Engineer: What surface does the binder cover on its target, calmodulin from Cylindrotheca closterium?

Analyst: It covers a hydrophobic patch in the C-terminal half of this calcium-sensing protein, along with a rim rich in glutamates. All structures and binding outcomes here are computed, with nothing measured.

Engineer: The target sequence is: MKVNEKEMQMTFSTYAKGGSIAAKDFNKVIRAVGLNPTEASAAELKKKSGGGACDFDAFKKVVVPEMEKAKDNVDKIIDSFSVFDQDGSGLIPVTEFRHVLCTMGEALSQEEMAEVMSEVEPADGKIDYREFSNMIFGDE

The starting minibinder, our first parent, is: MRFNREAVEWLARTYAERAEEDRGERSPREIYREVFDELYERTPGARREAAYFKVASNFLDPEELEELFREALERLRRQ

This is the structural model for those sequences.
Amino acid sequence: MKVNEKEMQMTFSTYAKGGSIAAKDFNKVIRAVGLNPTEASAAELKKKSGGGACDFDAFKKVVVPEMEKAKDNVDKIIDSFSVFDQDGSGLIPVTEFRHVLCTMGEALSQEEMAEVMSEVEPADGKIDYREFSNMIFGDE
Amino acid sequence: MRFNREAVEWLARTYAERAEEDRGERSPREIYREVFDELYERTPGARREAAYFKVASNFLDPEELEELFREALERLRRQ
Repeated sequence: MKVNEKEMQMTFSTYAKGGSIAAKDFNKVIRAVGLNPTEASAAELKKKSGGGACDFDAFKKVVVPEMEKAKDNVDKIIDSFSVFDQDGSGLIPVTEFRHVLCTMGEALSQEEMAEVMSEVEPADGKIDYREFSNMIFGDE
Repeated sequence: MRFNREAVEWLARTYAERAEEDRGERSPREIYREVFDELYERTPGARREAAYFKVASNFLDPEELEELFREALERLRRQ
């Protein structure tokens, strides 16, 4: 989901008094705008925002990079597979998919590869790698 | 797709514990491999989780992988 500053500002304004949110409300507001950090990560973001009352500019400076980073993890996986999508169709051959996973980085065993393939539904010997990545690691 | 919550929690916790115990002797990737292989070997009902997170570890840096664990756990808690 793309970061929508208008929606973020509207949500922030619901919690703000005099253009700022109180330090005690920081964790509620970041979750209200759609960021889902751990409590430890939320504490770090609060420190980065100044640790006290926080206006929208300070809030935005801290939250926007984190929202973009959270999306980047699944997109990074998708982008890695896209290197093998020569025609830009959104599909890669099952043989290429298997080859990459079994030879690069921490190579999967045949048994591990079989587990991965158990949830994959190839069409005409090809895999929709965006669908695969989102099914496992994305929101939907 | 829904992951087994206990498996994901075990993975995240076990990695963090072993990384602390290791004190930097091994790379984070070596520690992840050990943790994923152990889950796969010992827990037949969680083989899918072990395999899929091993896939992710081939594309993501250790910090990114930790963030992916956190995101996965948060999604499971919302369900």

Binder Glu71, on helix 4, only grazes target Asn73. Is Glu71→Arg predicted to lose or gain affinity against the parent?

Analyst: Neither, by prediction, so the parent stays. Arginine just brushes target Ala70 and Asp139, probably too loosely for its charge to matter.

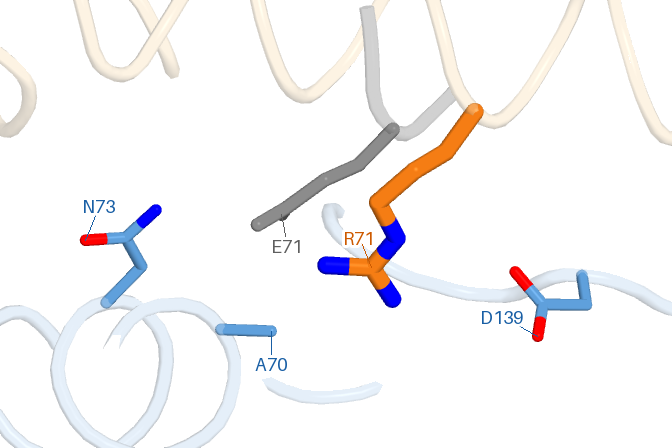
Glu71→Arg near target Ala70, Asn73 and Asp139, with the old side chain gray, the new one orange and target residues blue. Each close-up shows one of several predicted models, with close polar atoms joined by dashes; the text goes by what most predictions agree on, which may be fewer bonds.

Engineer: Binder Tyr40, on helix 2, lies against target Glu111, Glu112 and Glu115 and hydrogen-bonds to the Glu111 backbone. Might Tyr40→Glu be expected to bind more poorly?

Analyst: No, predicted binding is similar, and the parent stands. The ring's contacts vanish and the new carboxylate sits near target Glu112, suggesting that tyrosine contributes little here.

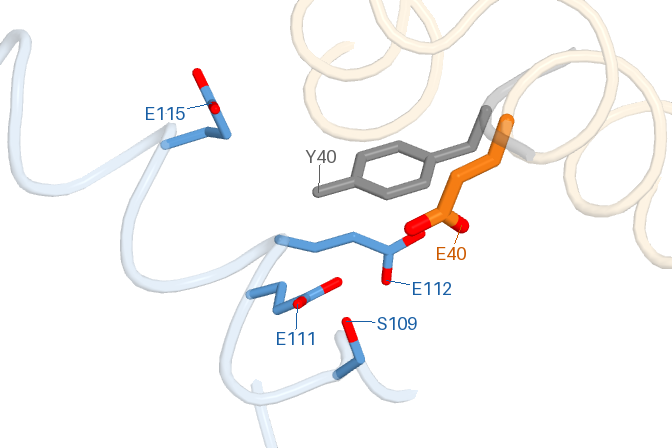
Tyr40→Glu beside target Glu111, Glu112 and Glu115.

Engineer: On helix 3, binder Tyr52 contacts target Val116, Glu119, Phe132 and Ile136, with a hydrogen bond to the Val116 backbone. Would Tyr52→Arg be predicted to bind less well?

Analyst: Yes, weaker binding is predicted, and the candidate has no reliable pose. Despite the nearby glutamate, this site is mostly hydrophobic and probably suits a ring better than a charge.

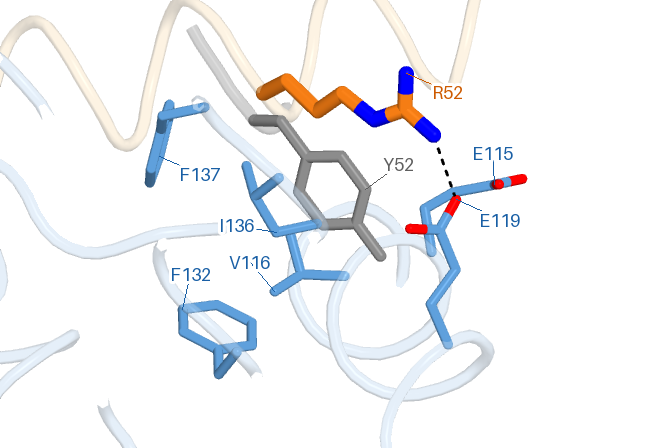
Tyr52→Arg among target Val116, Glu119, Phe132 and Ile136.

Engineer: Binder Phe59, also on helix 3, nestles among target Ile77, Ser80, Phe81 and Leu101. Would Phe59→Tyr be expected to raise or lower binding?

Analyst: Lower it, most likely. The modelled pose is uncertain, but burying a hydroxyl in a largely nonpolar pocket could be costly.

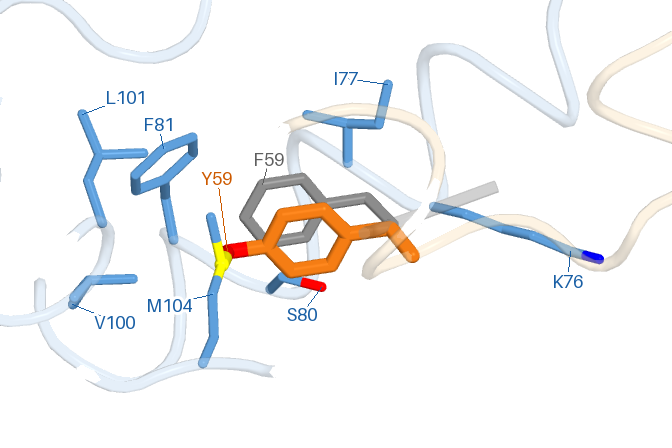
Phe59→Tyr with target Ile77, Ser80, Phe81 and Leu101.

Engineer: One candidate combines Tyr40→Ser, Arg48→Gly and Glu64→Trp. Tyr40 covers the glutamate rim, while binder Arg48 and Glu64 form salt bridges with target Glu119 and Lys76, respectively. Is predicted affinity lost or gained?

Analyst: The prediction is a loss, with no dependable pose. The salt bridges cannot survive, and glycine may loosen helix 3, but no single substitution can be blamed.

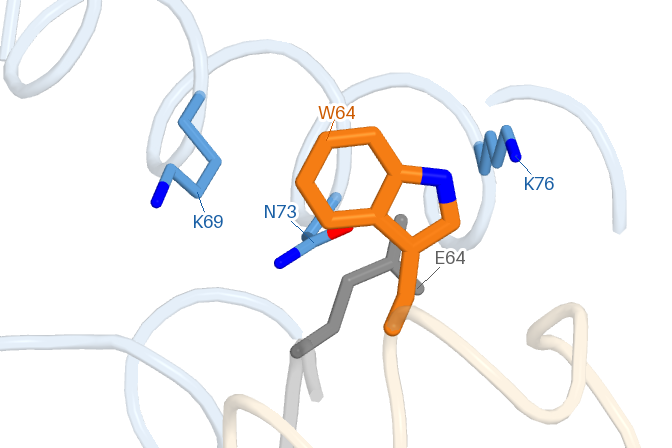
Glu64→Trp near target Lys69, Asn73 and Lys76.

Engineer: Binder Ala51, on helix 3, rests against target Glu112. Might Ala51→His be expected to bind more poorly?

Analyst: Yes, poorer binding is expected. The complex cannot be placed with confidence; perhaps an imidazole needs more room than this close approach allows.

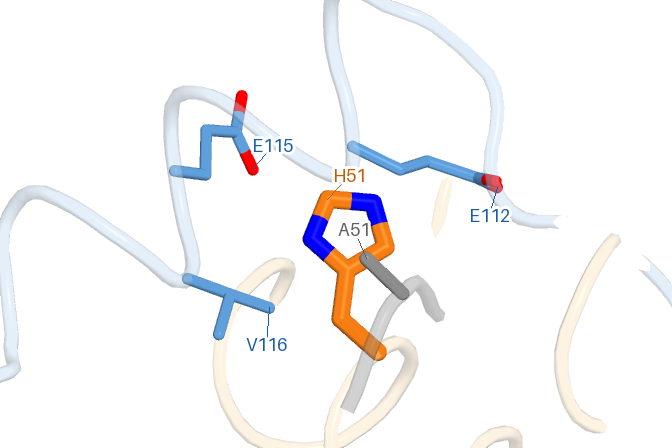
Ala51→His beside target Glu112, Glu115 and Val116.

Engineer: Back at binder Phe59, in the pocket by target Ile77 and Phe81, would Phe59→Leu be predicted to bind less well?

Analyst: No, comparable binding is predicted, and we keep the parent. Leucine retains only the Ile77 contact, while binder Tyr52 reaches target Phe137 and binder Lys54 pairs with target Glu106. Being nonpolar seems to matter more here than being aromatic.

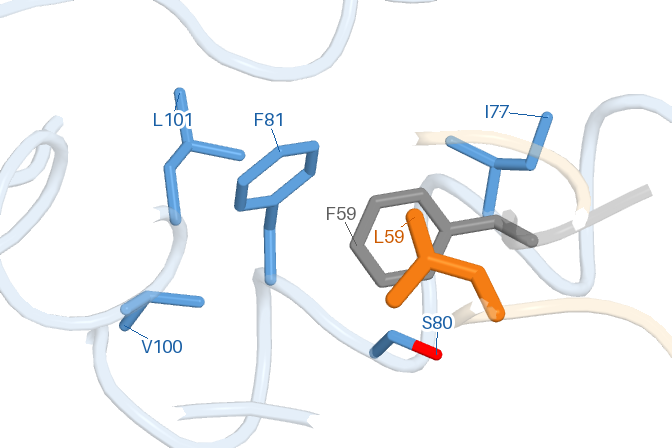
Phe59→Leu with target Ile77, Ser80, Phe81 and Leu101.

Engineer: Binder Arg29, on helix 2, hardly reaches target Glu106. Would Arg29→Leu be expected to raise or lower binding?

Analyst: Neither; binding is predicted to stay about level, so it isn't adopted. Leucine finds no lasting partner, and the arginine was probably too peripheral to be missed.

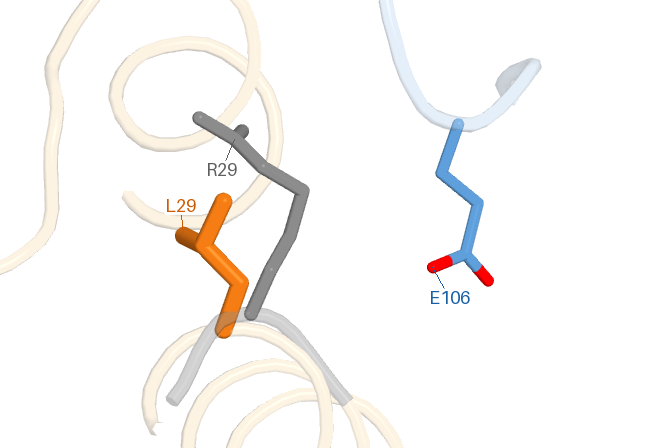
Arg29→Leu near target Glu106.

Engineer: Binder Ala56, on helix 3, touches target Phe137. Does Ala56→Glu lose or gain predicted affinity?

Analyst: It is predicted to lose affinity, and no clear pose emerges. A larger, charged side chain is presumably hard to accommodate against that ring.

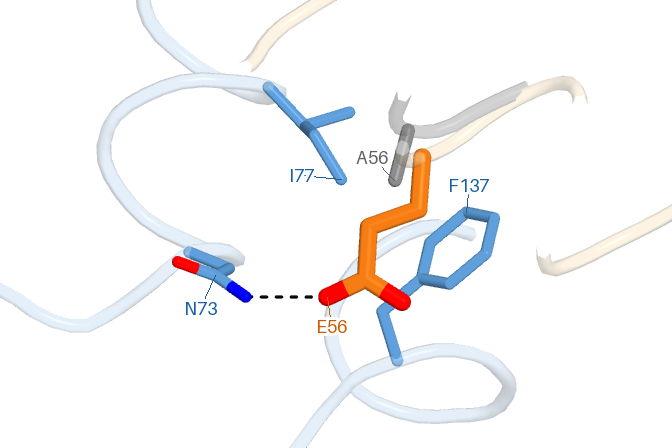
Ala56→Glu with target Asn73, Ile77 and Phe137.

Engineer: Binder Lys54, on helix 3, lies along target Glu106 and Leu108 and forms a salt bridge with Glu112. Might Lys54→Gln be expected to bind more poorly?

Analyst: Yes, that is expected, and its placement is uncertain. Glutamine can hydrogen-bond, but it lacks the positive charge that likely suits this acidic spot.

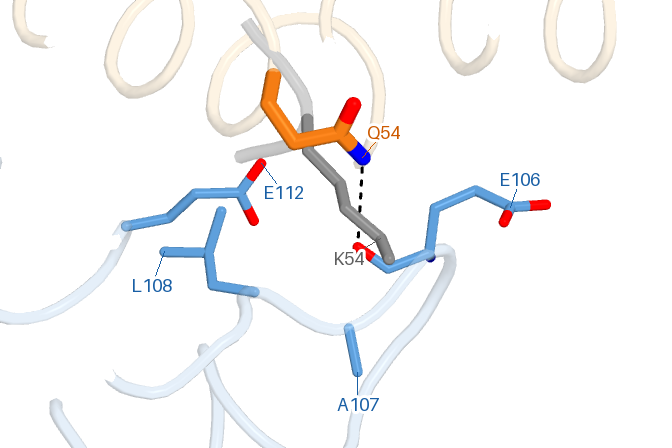
Lys54→Gln among target Glu106, Leu108 and Glu112.

Engineer: Now take Lys54→Asn with Glu71→Asp and Glu74→Asn. Lys54 holds that salt bridge, while binder Glu71 and Glu74 merely skim target Asn73 and Thr38. Would this candidate be expected to bind less well?

Analyst: Yes, it is predicted to bind more weakly, without a trustworthy pose. Losing the lysine's charge would fit the glutamine result, though the helix 4 substitutions may also contribute.

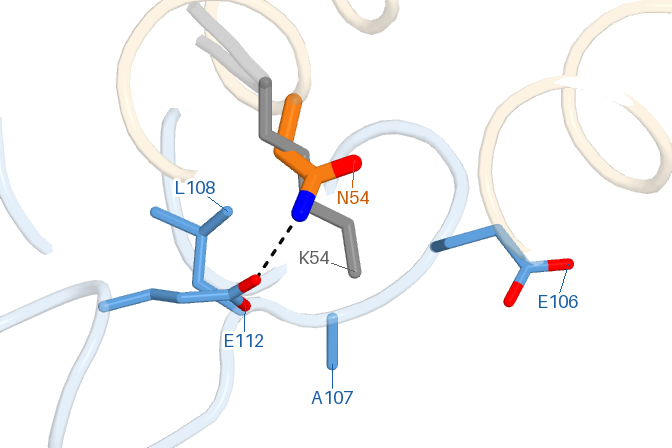
Lys54→Asn among target Glu106, Leu108 and Glu112.

Engineer: Another candidate joins Phe3→Gly, Phe59→Tyr and Glu67→Lys. Binder Phe3, in the N-terminal loop, touches target Ile136; Phe59 occupies its pocket; Glu67 grazes target Lys69 and Asn73. Would predicted binding rise or fall?

Analyst: Fall, most likely, and the pose is unresolved. Tyr59 is already unfavorable alone, and removing the Phe3 ring may add to that, but their shares can't be separated.

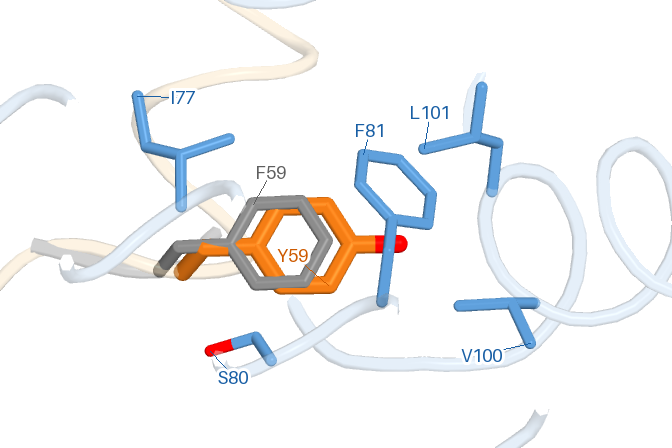
Phe59→Tyr, laid onto the earlier design's pose, with target Ile77, Ser80, Phe81 and Leu101.

Engineer: Binder Tyr40 still lies over target Glu111, Glu112 and Glu115. Is Tyr40→Trp predicted to lose or gain affinity?

Analyst: It makes a large predicted gain and becomes the parent. Tryptophan covers the same glutamates without the backbone hydrogen bond, while binder Ala51 meets target Glu115 and binder Arg75 meets target Asp139. The broader ring may fit better over the glutamates' methylene groups, though the contacts hardly explain so large a gain.

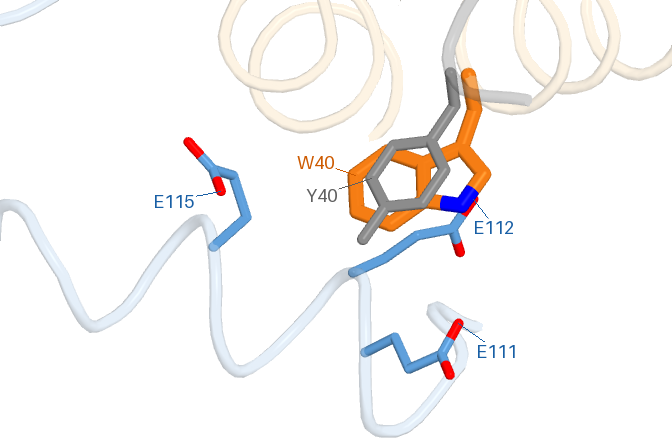
Tyr40→Trp beside target Glu111, Glu112 and Glu115.

Engineer: Binder Glu64, on helix 4, pairs with target Lys76, and its backbone hydrogen-bonds to target Asn73. Might Glu64→His be expected to bind more poorly than the new parent?

Analyst: Yes, poorer binding is expected. Histidine makes only glancing contact with those residues, and binder Leu60 slips off target Ile77. The salt bridge probably helps anchor this edge.

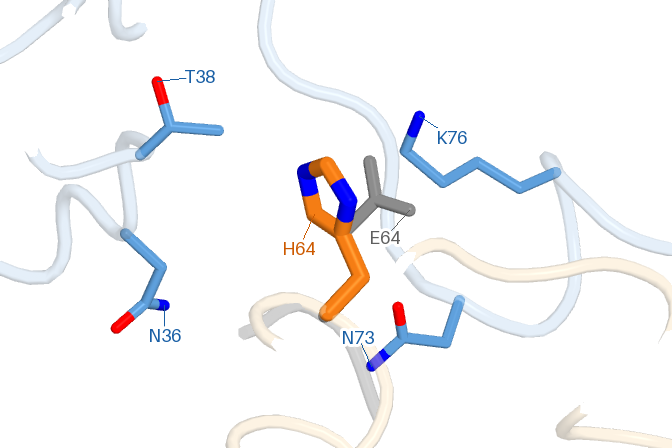
Glu64→His near target Asn73 and Lys76, with the old binder laid onto the new pose.

Engineer: In this parent, binder Phe3 leans on target Ile136 and Phe137. Would Phe3→Trp be predicted to bind less well?

Analyst: No, better binding is predicted, so Trp3 joins Trp40 in the parent. It stays against Ile136 and adds a hydrogen bond to that residue's backbone, which phenylalanine's ring cannot offer. That may outweigh losses elsewhere, including the salt bridge from binder Arg48 to target Glu119.

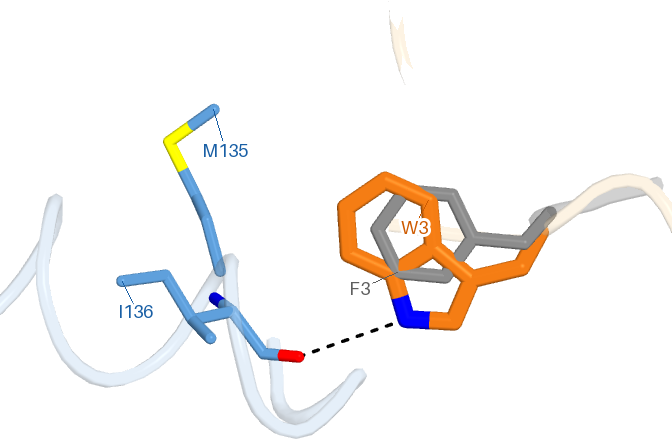
Phe3→Trp by target Met135 and Ile136, with the old binder laid onto the new pose.

Engineer: Consider Tyr32→Leu, Phe59→Met and Ala72→Gln together. Binder Tyr32 and Ala72 have no persistent target contact, while Phe59 touches target Ile77, Ser80, Phe81, Val100 and Leu101. Would this be expected to raise or lower binding?

Analyst: Raise it, by prediction, and all three enter the parent. Leu32 remains off the interface. Met59 contacts Ile77, Ser80 and Phe81, with its backbone hydrogen-bonded to Ser80. Gln72, on helix 4, meets target Phe137 and hydrogen-bonds to its backbone. A flexible pocket residue and a longer polar reach could both help, but neither is tested alone.

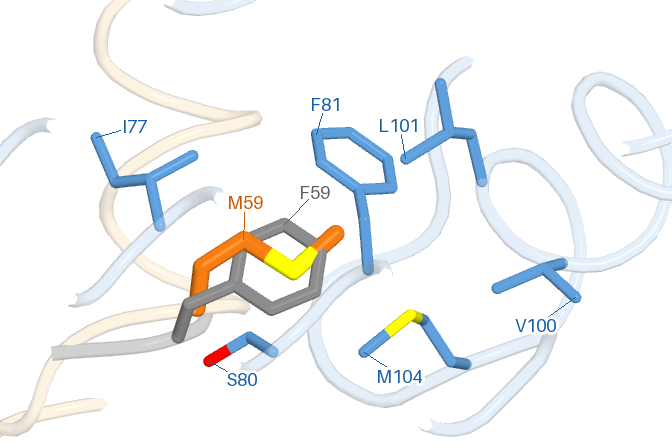
Phe59→Met with target Ile77, Ser80, Phe81, Val100 and Leu101.

Engineer: Binder Asn58, on helix 3, sits against target Glu106 and hydrogen-bonds to its backbone. Does Asn58→Phe lose or gain predicted affinity?

Analyst: Neither gain nor loss is predicted, so Asn58 stays. The ring spreads over target Leu101, Met104, Glu106, Ala107 and Leu108, and that packing may simply offset the lost hydrogen bond.

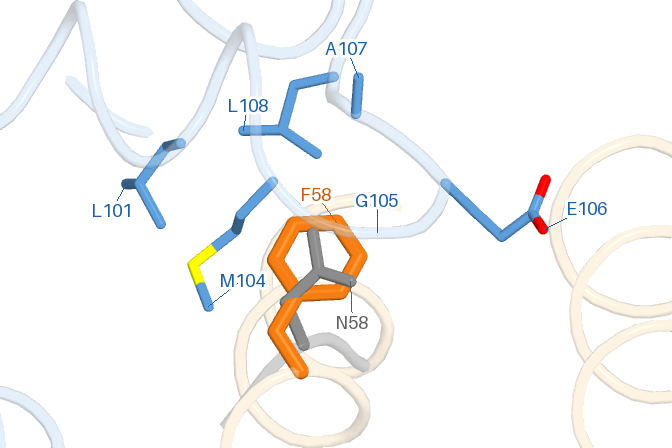
Asn58→Phe along target Leu101, Met104, Glu106, Ala107 and Leu108.

Engineer: Binder Met1, at the tip of the N-terminal loop, touches target Glu119 and Ile136 and shares a backbone-to-backbone hydrogen bond with Ile136. Might Met1→Phe be expected to bind more poorly?

Analyst: No, it is predicted to bind far better and is carried forward. Phenylalanine keeps both partners without the hydrogen bond. Binder Arg48 returns to target Glu119, Tyr52 reaches target Phe137, and Gln72 bonds to the target Gly138 backbone. A rigid ring may seat this whole corner more firmly.

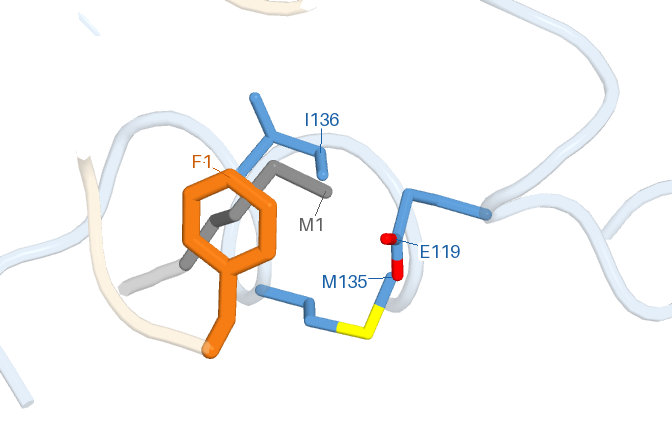
Met1→Phe by target Glu119, Met135 and Ile136, with the old binder laid onto the new pose.

Engineer: Which design comes out best overall?

Analyst: That last candidate, predicted to bind far better than the start, with a confidently modelled interface. It carries Met1→Phe, Phe3→Trp, Tyr32→Leu, Tyr40→Trp, Phe59→Met and Ala72→Gln.

Its sequence is: FRWNREAVEWLARTYAERAEEDRGERSPREILREVFDELWERTPGARREAAYFKVASNMLDPEELEELFREQLERLRRQ

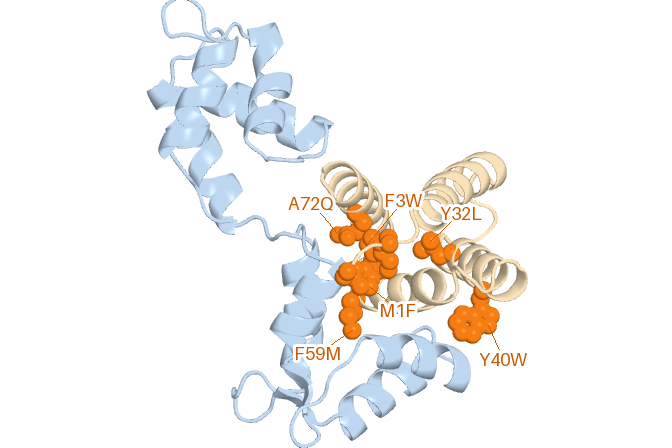
The whole final complex, with the target pale blue, the binder pale orange and side chains that differ from the start as orange spheres.

Engineer: So what does this target want from a binder?

Analyst: The predictions favor helix 3 presenting mostly nonpolar side chains to the hydrophobic patch. That means Tyr52 against target Val116, Phe132 and Ile136, and a nonpolar residue at binder position 59 against target Ile77 and Phe81, where phenylalanine, leucine and methionine all appear acceptable. Binder positions 51 and 56 seem best kept small.

Around that core, they favor aromatic rings: Phe1 and Trp3 on target Ile136, and Trp40 over the glutamate rim. They also favor keeping binder Lys54 paired with target Glu112 and binder Glu64 with target Lys76. Gln72 reaches the target's C-terminal backbone, though its own contribution is unproven.

The things to avoid, by these predictions, are a charge at binder position 52 or 56, tyrosine at 59, bulk at 51, and giving up the Lys54 or Glu64 salt bridge. The peripheral substitutions at 29 and 71 offer little, and a wider footprint, as with Phe58, need not mean stronger predicted binding.